Biochemist: Which surface are we looking at? The target is the molybdopterin synthase sulfur carrier subunit from Hoyosella rhizosphaerae, a small protein that carries sulfur on its C-terminal glycine tail for molybdenum cofactor synthesis. The binder is a nanobody. Residue numbers simply count along each chain, not by an antibody scheme.
Target: MRLVDDVTVTVRFFAAACRAAGAAEELVTVSEGTLLGELVDSLSVRSDELSRVLSRCQFLVDEEAVSNHDVVLRPGCTVDALPPFAGG
Starting design: QVQLVESGGGLVQAGGSLRLSCAASGSVGLIIQSGWYRQAPGKQRELVATILLFGVTDYADSVKGRFTISRDNAKNTVYLQMNSLKPEDTAVYYCRHEIYKRHEVPPYWGQGTQVTVSS

Predicted starting complex, target first:
Amino acid sequence: MRLVDDVTVTVRFFAAACRAAGAAEELVTVSEGTLLGELVDSLSVRSDELSRVLSRCQFLVDEEAVSNHDVVLRPGCTVDALPPFAGG
Amino acid sequence: QVQLVESGGGLVQAGGSLRLSCAASGSVGLIIQSGWYRQAPGKQRELVATILLFGVTDYADSVKGRFTISRDNAKNTVYLQMNSLKPEDTAVYYCRHEIYKRHEVPPYWGQGTQVTVSS
């Protein structure tokens, strides 16, 4: 078998990200091997507001902080989008 | 059950320095971001400085180059080094942490510490 399997991840949107996404949590299907940065890019296409908020977010993958968006998303993982203080 | 305690405020002459501390105690989980706010008499509370999980900092324009936020993760403590103080820096300074707990990121605030800068 040489096809890339789909992977389901849970995305949680906090504070301004929740308002911009219109939901606090959703299941997202991506291709096996998808990176965190690629997931964030795909979510950013939904609206200009969500794109702007996500560009300022810190992310947790399975409750661990990640500084590098080149992390491969594992099946069933949780991604938390945490915007900075609501300063502006 | 997280408590924040600010210290280091006081009276200082213009041009002087102070270092504020904000120690978090209790069942402190993962601190996602920390910051200092200030409120002068008759003014709205304003954000002064922030520090994110991986050490990225940001500052209000009015304090850039004079104030430095830093963190000691081992002590769950955030600091604000205030140099070249001006009378307009006079305010009550509040620390704030946003802490990840049980799939939520509630904010926690200190009680405030007074900083008074005399001319």
């Amino acid at each position: 078998m040489r096809l890339v399997d789909d992977v389901t991840v849970t995305v949680r949107f906090f504070a301004a990200a929740c308002r911009a996404a219109g939901a606090a949590e959703e299941l997202v299907t991506v291709s096996e091997g998808t990176l965190l940065g690629e997931l964030v890019d795909s979510l950013s296409v939904r609206s200009d507001e969500l794109s702007r908020v996500l560009s300022r977010c810190q992310f947790l993958v399975d409750e661990e902080a990640v500084s590098n968006h080149d992390v491969v998303l594992r099946p069933g993982c949780t991604v938390d989008a945490l915007p900075p203080f609501a300063g502006g | 059950q997280v408590q924040l305690v600010e210290s280091g405020g006081g009276l200082v002459q213009a041009g002087g320095s102070l270092r504020l501390s904000c120690a978090a105690s209790g069942s402190v989980g993962l601190i996602i971001q920390s910051g200092w706010y200030r409120q002068a008499p008759g003014k709205q509370r304003e954000l002064v400085a922030t520090i994110l999980l991986f050490g990225v900092t940001d500052y209000a324009d009015s304090v850039k180059g004079r104030f430095t936020i830093s963190r000691d993760n081992a002590k769950n403590t955030v600091y604000l080094q205030m140099n070249s103080l001006k009378p307009e820096d006079t305010a009550v300074y509040y620390c704030r942490h946003e802490i990840y707990k049980r799939h939520e990121v509630p904010p926690y605030w200190g009680q405030g510490t007074q900083v008074t800068v005399s001319s």

Structural biologist: The nanobody covers a strand surface and the tail beside it. On the target, F14, L60 and L82 are greasy, R12, E63 and D80 are charged, and Q58 is polar. A loop, A65 to S67, lies at one edge, and F85 stands in the tail. In the starting model, the binder's CDR1 and CDR2 cover L60, Q58 and the loop, while CDR3 reaches F85, F14 and the charged group. Everything here, poses and binding effects alike, is calculated; none of it has been measured.

Biochemist: Take G35L/T50L/Y100L/H103D first. Three positions become leucine, in CDR1, CDR2 and CDR3, and a CDR3 histidine becomes an acid.

Structural biologist: This mutant underperforms the running best by a wide margin in silico. Y100 starts out against the target's L60, E63 and D80, with a hydrogen bond to D80. T50 rests on F85, H103 lies on R12, and G35 only grazes F85. The model finds no reliable placement for the mutant, so those contacts can't be traced, and the four substitutions can't be separated. The start stays in place.

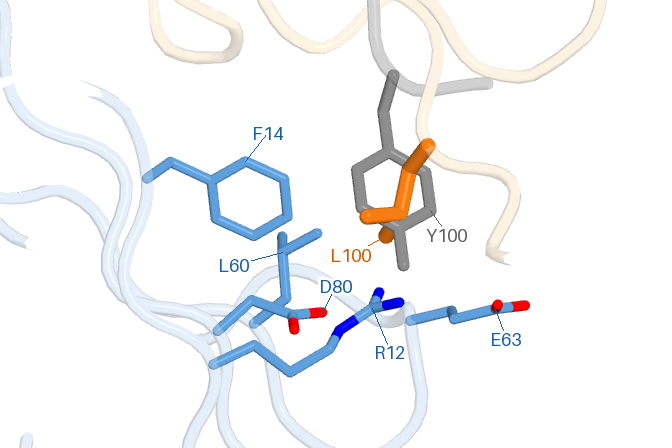
Close-up of Y100L with target residues R12, F14, L60, E63 and D80; the old side chain is gray, the new one orange and the target blue. Each close-up shows one of several predicted models, with close polar atoms joined by dashes; the text goes by what most predictions agree on, which may be fewer bonds.

Biochemist: Next, L53I/F54L/E98D/V105E: two gentle swaps in CDR2, a shorter acid in CDR3, and a valine turned into an acid.

Structural biologist: It performs on par with the running best in silico, so nothing is carried forward. I53 still touches Q58 and A65 but loses L53's backbone hydrogen bond to Q58, while L54 gains one there and keeps F54's place on A65, V66 and S67. D98 stays on F85, as E98 did. E105 gives up V105's contact with F14. Elsewhere, L30 and I32 lose contacts and Y100 gains a hydrogen bond to R12. Gains and losses may roughly cancel.

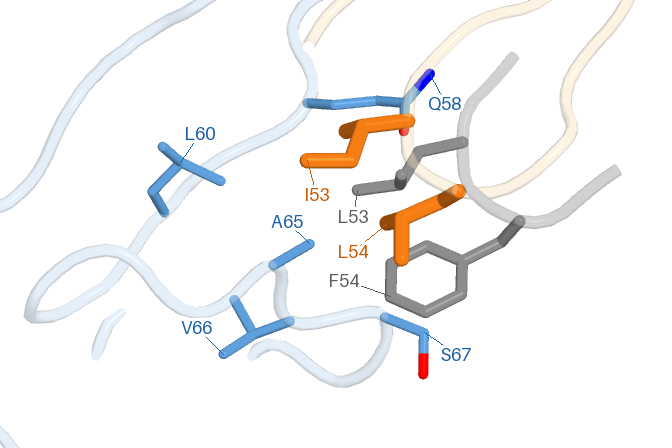
Close-up of L53I and F54L with target residues Q58, L60, A65, V66 and S67.

Biochemist: What about L53D alone, an acid in the middle of CDR2?

Structural biologist: It falls far behind the running best in silico, and the start remains. L53 packs on A65 and its backbone bonds to Q58; with D53 the model can't settle on a pose. A likely reason is that a charged side chain gains nothing against nonpolar A65.

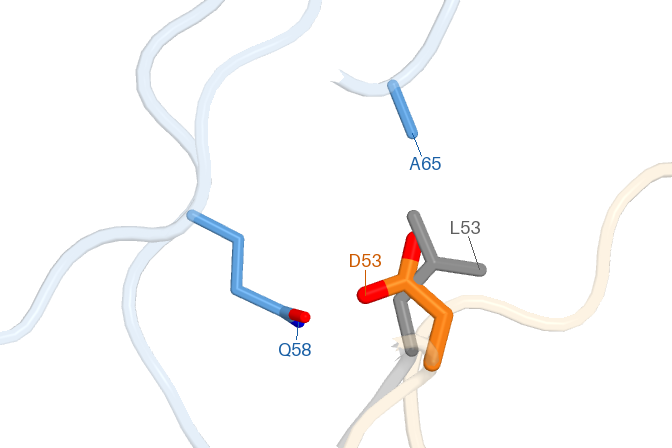
Close-up of L53D, laid onto the earlier design's pose, with target residues Q58 and A65.

Biochemist: And one residue earlier, L52H?

Structural biologist: This one underperforms in silico, plainly but less drastically, and is dropped. L52 lies against Q58, and no dependable pose shows what H52 does instead. Histidine is more polar than leucine, which may weaken the packing here.

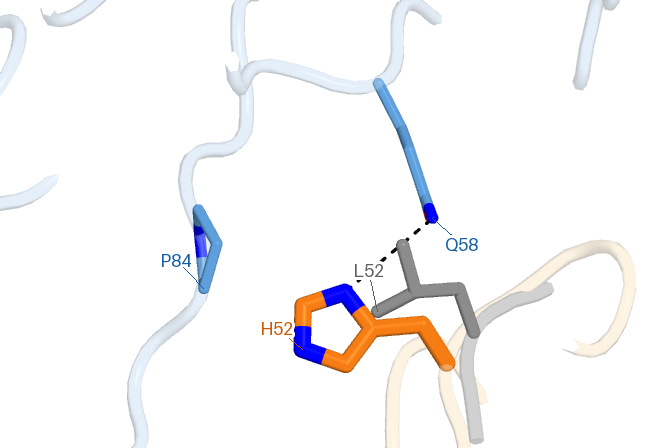
Close-up of L52H with target residues Q58 and P84.

Biochemist: Now I32V/F54Y/E98L/Y100L. That trims CDR1, adds a hydroxyl in CDR2, and puts two leucines in CDR3.

Structural biologist: The mutant does far worse than the running best in silico, which therefore stands. At risk are I32's contacts with L60 and L82 and its backbone hydrogen bond to Q58, F54's packing on the 65–67 loop, E98's contact with F85, and Y100's cluster. With no trustworthy pose, none of the four can be singled out.

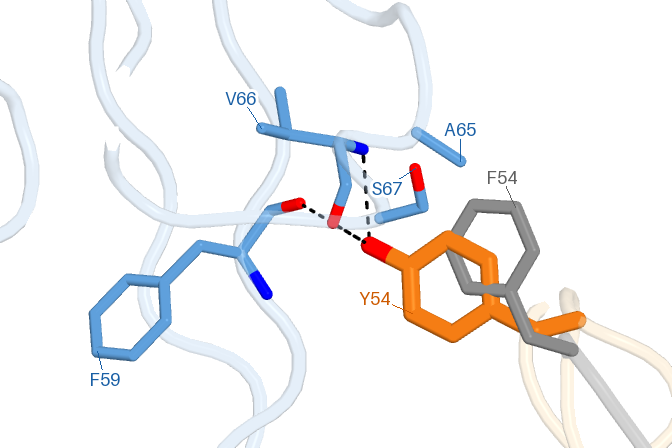
Close-up of F54Y with target residues F59, A65, V66 and S67.

Biochemist: Y100R on its own, then. Arginine is long and positive, and E63 and D80 are both acids.

Structural biologist: Despite that, it underperforms heavily in silico, and Y100 is kept. This mutant isolates the position: replacing the tyrosine is enough to lose the confident pose. Arginine could pair with the acids, but it lacks the aromatic ring that covers L60, and R12 nearby is also positive. The ring probably matters more than the added charge.

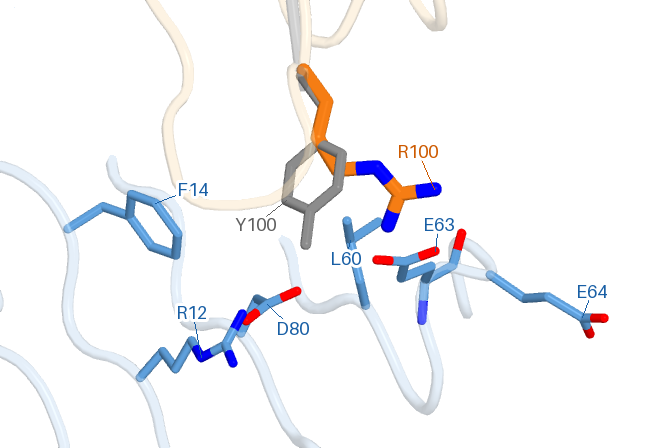
Close-up of Y100R, laid onto the earlier design's pose, with target residues R12, F14, L60, E63, E64 and D80.

Biochemist: In CDR1, L30Q swaps a greasy side chain for a polar one of similar size.

Structural biologist: It matches the running best in silico, so the start is retained. L30 packs on L60; Q30 instead hydrogen-bonds to the backbone of E63. One kind of contact seems to pay for the other.

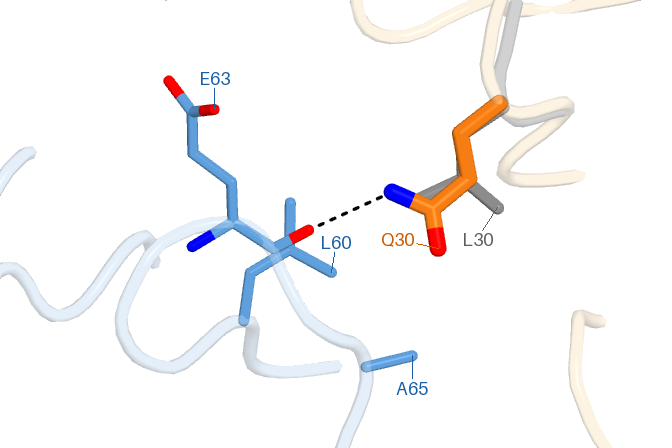
Close-up of L30Q with target residues L60, E63 and A65.

Biochemist: H103R places an arginine close to the target's own R12. Does that matter?

Structural biologist: The prediction barely distinguishes it from the running best, and it isn't adopted. H103 lies on R12. R103 does too, and its backbone adds a hydrogen bond there, but two positive charges now sit close together. That repulsion may offset the gain.

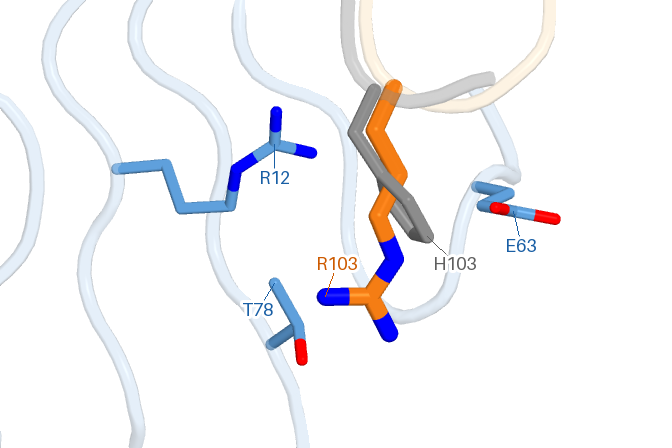
Close-up of H103R with target residues R12, E63 and T78.

Biochemist: L30F/I32M/G35T/Y100N changes three CDR1 positions and the CDR3 tyrosine.

Structural biologist: It lands far below the running best in silico, and all four substitutions are discarded. The model gives no firm pose, so F30, M32, T35 and N100 have no readable contacts. Y100N is a plausible culprit, since Y100R fails alone, but this mutant doesn't prove it.

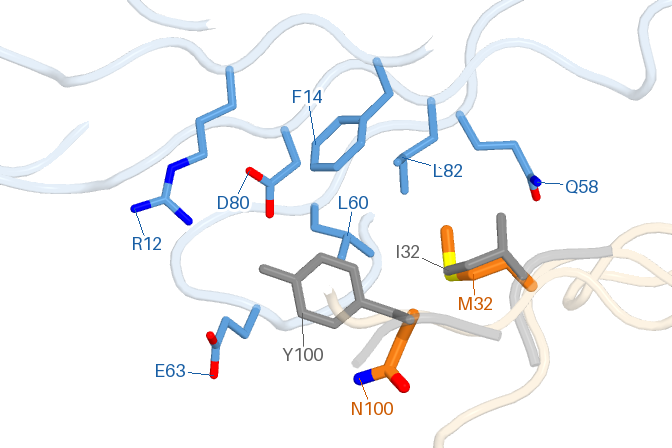
Close-up of I32M and Y100N, laid onto the earlier design's pose, with target residues R12, F14, Q58, L60, E63, D80 and L82.

Biochemist: At the start of CDR3, R96M trades a positive charge for a flexible, neutral side chain.

Structural biologist: This mutant outperforms the running best in silico, and M96 is carried forward. Both R96 and M96 pack on F85; methionine probably suits that aromatic ring better because it has no charge to keep solvated. Around it, Y100 gains hydrogen bonds to R12 and E63, while Q33 loses its contacts with P83 and P84.

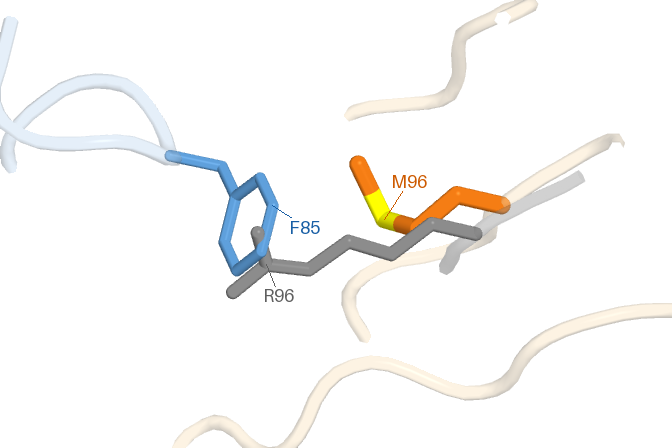
Close-up of R96M with target residue F85.

Biochemist: With M96 in place, consider I32G/E98R/Y100K/V105A: a glycine, two positive charges and a smaller CDR3 side chain.

Structural biologist: In silico it trails the running best by a large margin, and the M96 design stays. I32 has been touching L82 and bonding to Q58 through its backbone, E98 and V105 have been covering F85 and F14, and Y100 has been hydrogen-bonding to R12, E63 and D80. No solid pose shows what replaces them, and the blame can't be divided.

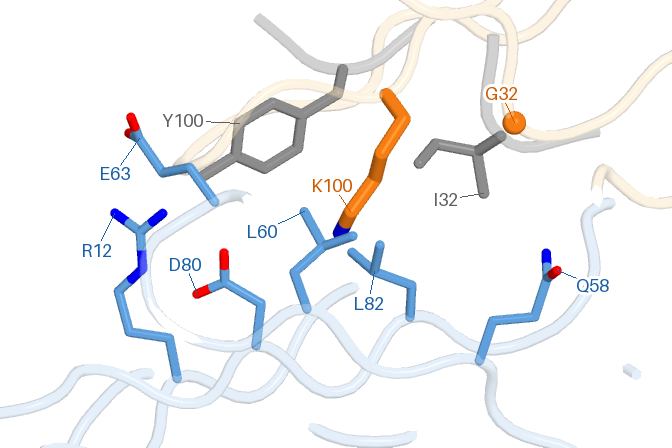
Close-up of I32G and Y100K, laid onto the earlier design's pose, with target residues R12, Q58, L60, E63, D80 and L82.

Biochemist: E98D came up earlier in a group. What does it do alone, next to M96?

Structural biologist: It outperforms the running best in silico, so D98 joins M96. The local contact doesn't explain why: E98 packs on F85, whereas D98 only brushes it. Elsewhere, Q33 regains P84, and Y37 and R45 hydrogen-bond to the backbones of G87 and G88, but V105 leaves F14 and R102 loses a backbone bond to R12. The cause remains open.

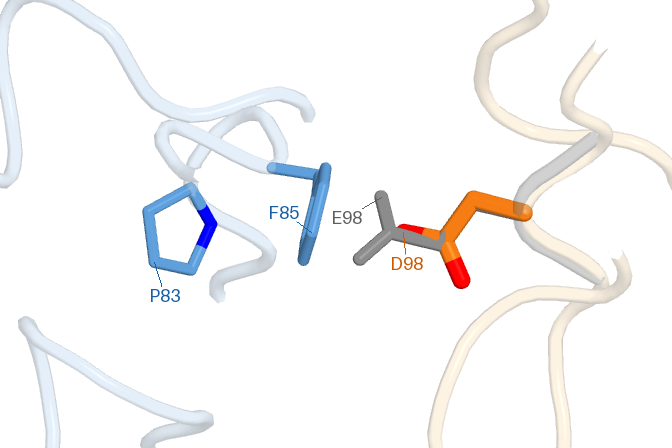
Close-up of E98D with target residues P83 and F85.

Biochemist: Back to CDR2 with L53W, a much bulkier greasy residue.

Structural biologist: It drops far below the running best in silico, and L53 stays. L53 packs on Q58 and A65 and bonds to Q58 through its backbone; W53 yields no convincing pose. Tryptophan may simply be too large for the space.

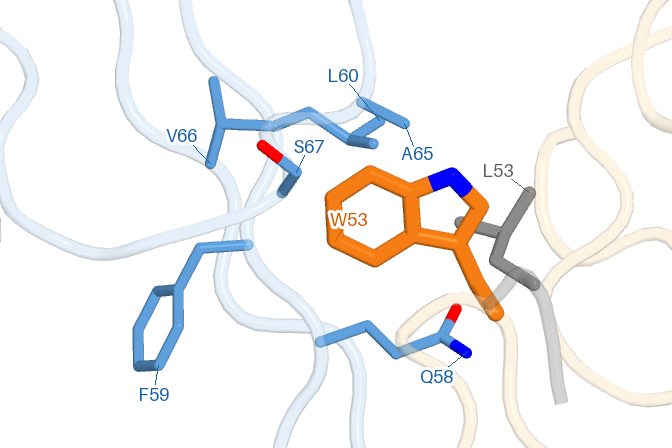
Close-up of L53W with target residues Q58, F59, L60, A65, V66 and S67.

Biochemist: Now a CDR3 set, D98I/R102E/H103Q/V105L. Two positions turn greasier, one charge flips, and a histidine becomes glutamine.

Structural biologist: Together they outperform the running best in silico, and all four are carried forward. I98 packs on F85, and L105 covers F14, A15 and L82, where V105 had no lasting contact. Q103 hydrogen-bonds to the backbone of F13, pairs backbone to backbone with A15, and packs on F14. The cost is R102's salt bridge with E63, though the unchanged E104 gains one with R19. Added greasy contact may help, but no single substitution can claim the gain.

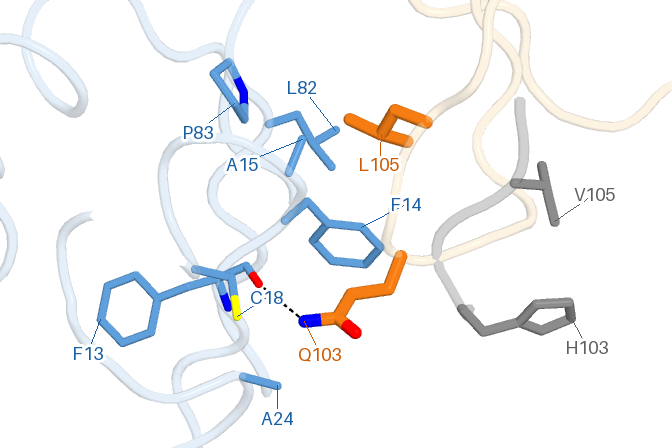
Close-up of H103Q and V105L with target residues F13, F14, A15, C18, A24, L82 and P83.

Biochemist: P107Y, near the end of CDR3, puts an aromatic ring where a proline sits on F85.

Structural biologist: It underperforms severely in silico, and P107 is kept. Y107 still packs on F85, so the loss isn't local contact. Q103 does give up its hydrogen bond to F13's backbone and its packing on F14, which hints at a disturbed loop, but those changes don't fully explain so large a drop.

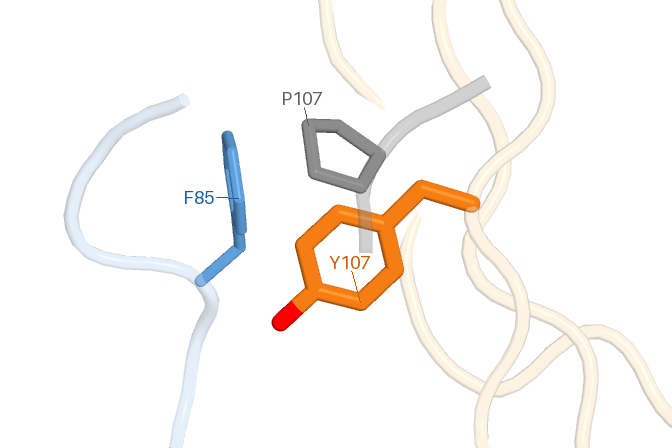
Close-up of P107Y with target residue F85.

Biochemist: And E104D, which keeps the charge but shortens the side chain?

Structural biologist: It comes out level with the running best in silico, so E104 stays. E104 forms a salt bridge with R19; D104 loses it and only skims A15, probably because it is shorter. That salt bridge seems to add little to the prediction.

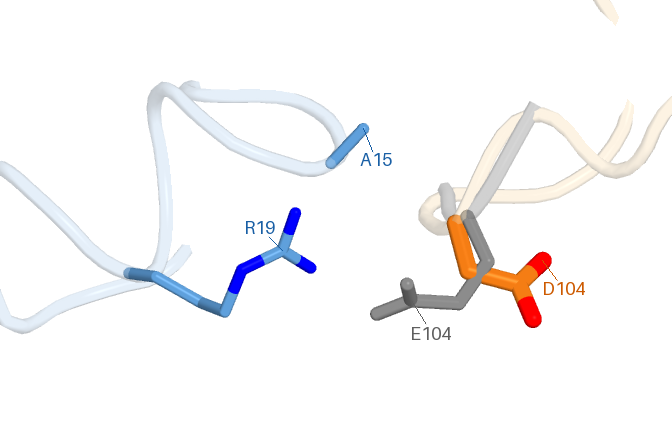
Close-up of E104D with target residues A15 and R19.

Biochemist: Which design is left standing?

Structural biologist: The one carrying R96M, E98I, R102E, H103Q and V105L. It outperforms the start by a wide margin in silico, with a confident predicted interface.
Final design: QVQLVESGGGLVQAGGSLRLSCAASGSVGLIIQSGWYRQAPGKQRELVATILLFGVTDYADSVKGRFTISRDNAKNTVYLQMNSLKPEDTAVYYCMHIIYKEQELPPYWGQGTQVTVSS

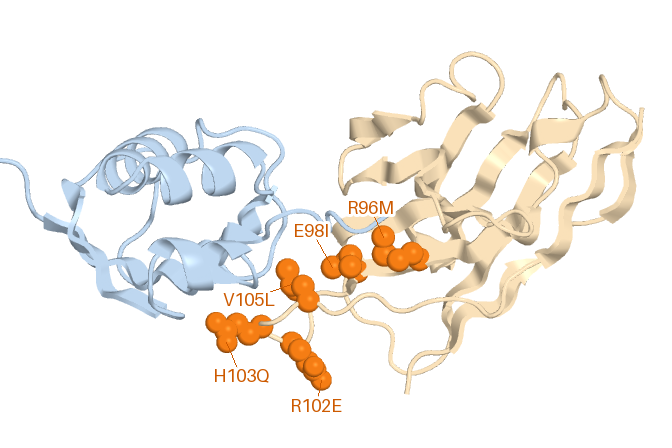
The whole final complex, with the target pale blue, the binder pale orange, and the side chains that differ from the start as orange spheres.

Biochemist: So what does this target want from a binder?

Structural biologist: The predictions favor a tyrosine at position 100, set among the target's L60, E63 and D80. Arginine fails there alone, and leucine, asparagine and lysine appear only in failing groups. Around F85, they favor neutral M96, with I98 as a promising but unisolated partner, and P107 left alone.

In CDR2, they favor leucine at 53, facing Q58 and A65: aspartate and tryptophan both fail there, while isoleucine is tolerated within a group. Leucine also beats histidine at 52. Near F14, L105 and Q103 look useful, though only as part of their set. Positions 30 and 104 are more forgiving, since L30Q and E104D change little.

What to avoid is charge or excess bulk at position 53, and trading Y100 for a charge that merely looks complementary to the acids.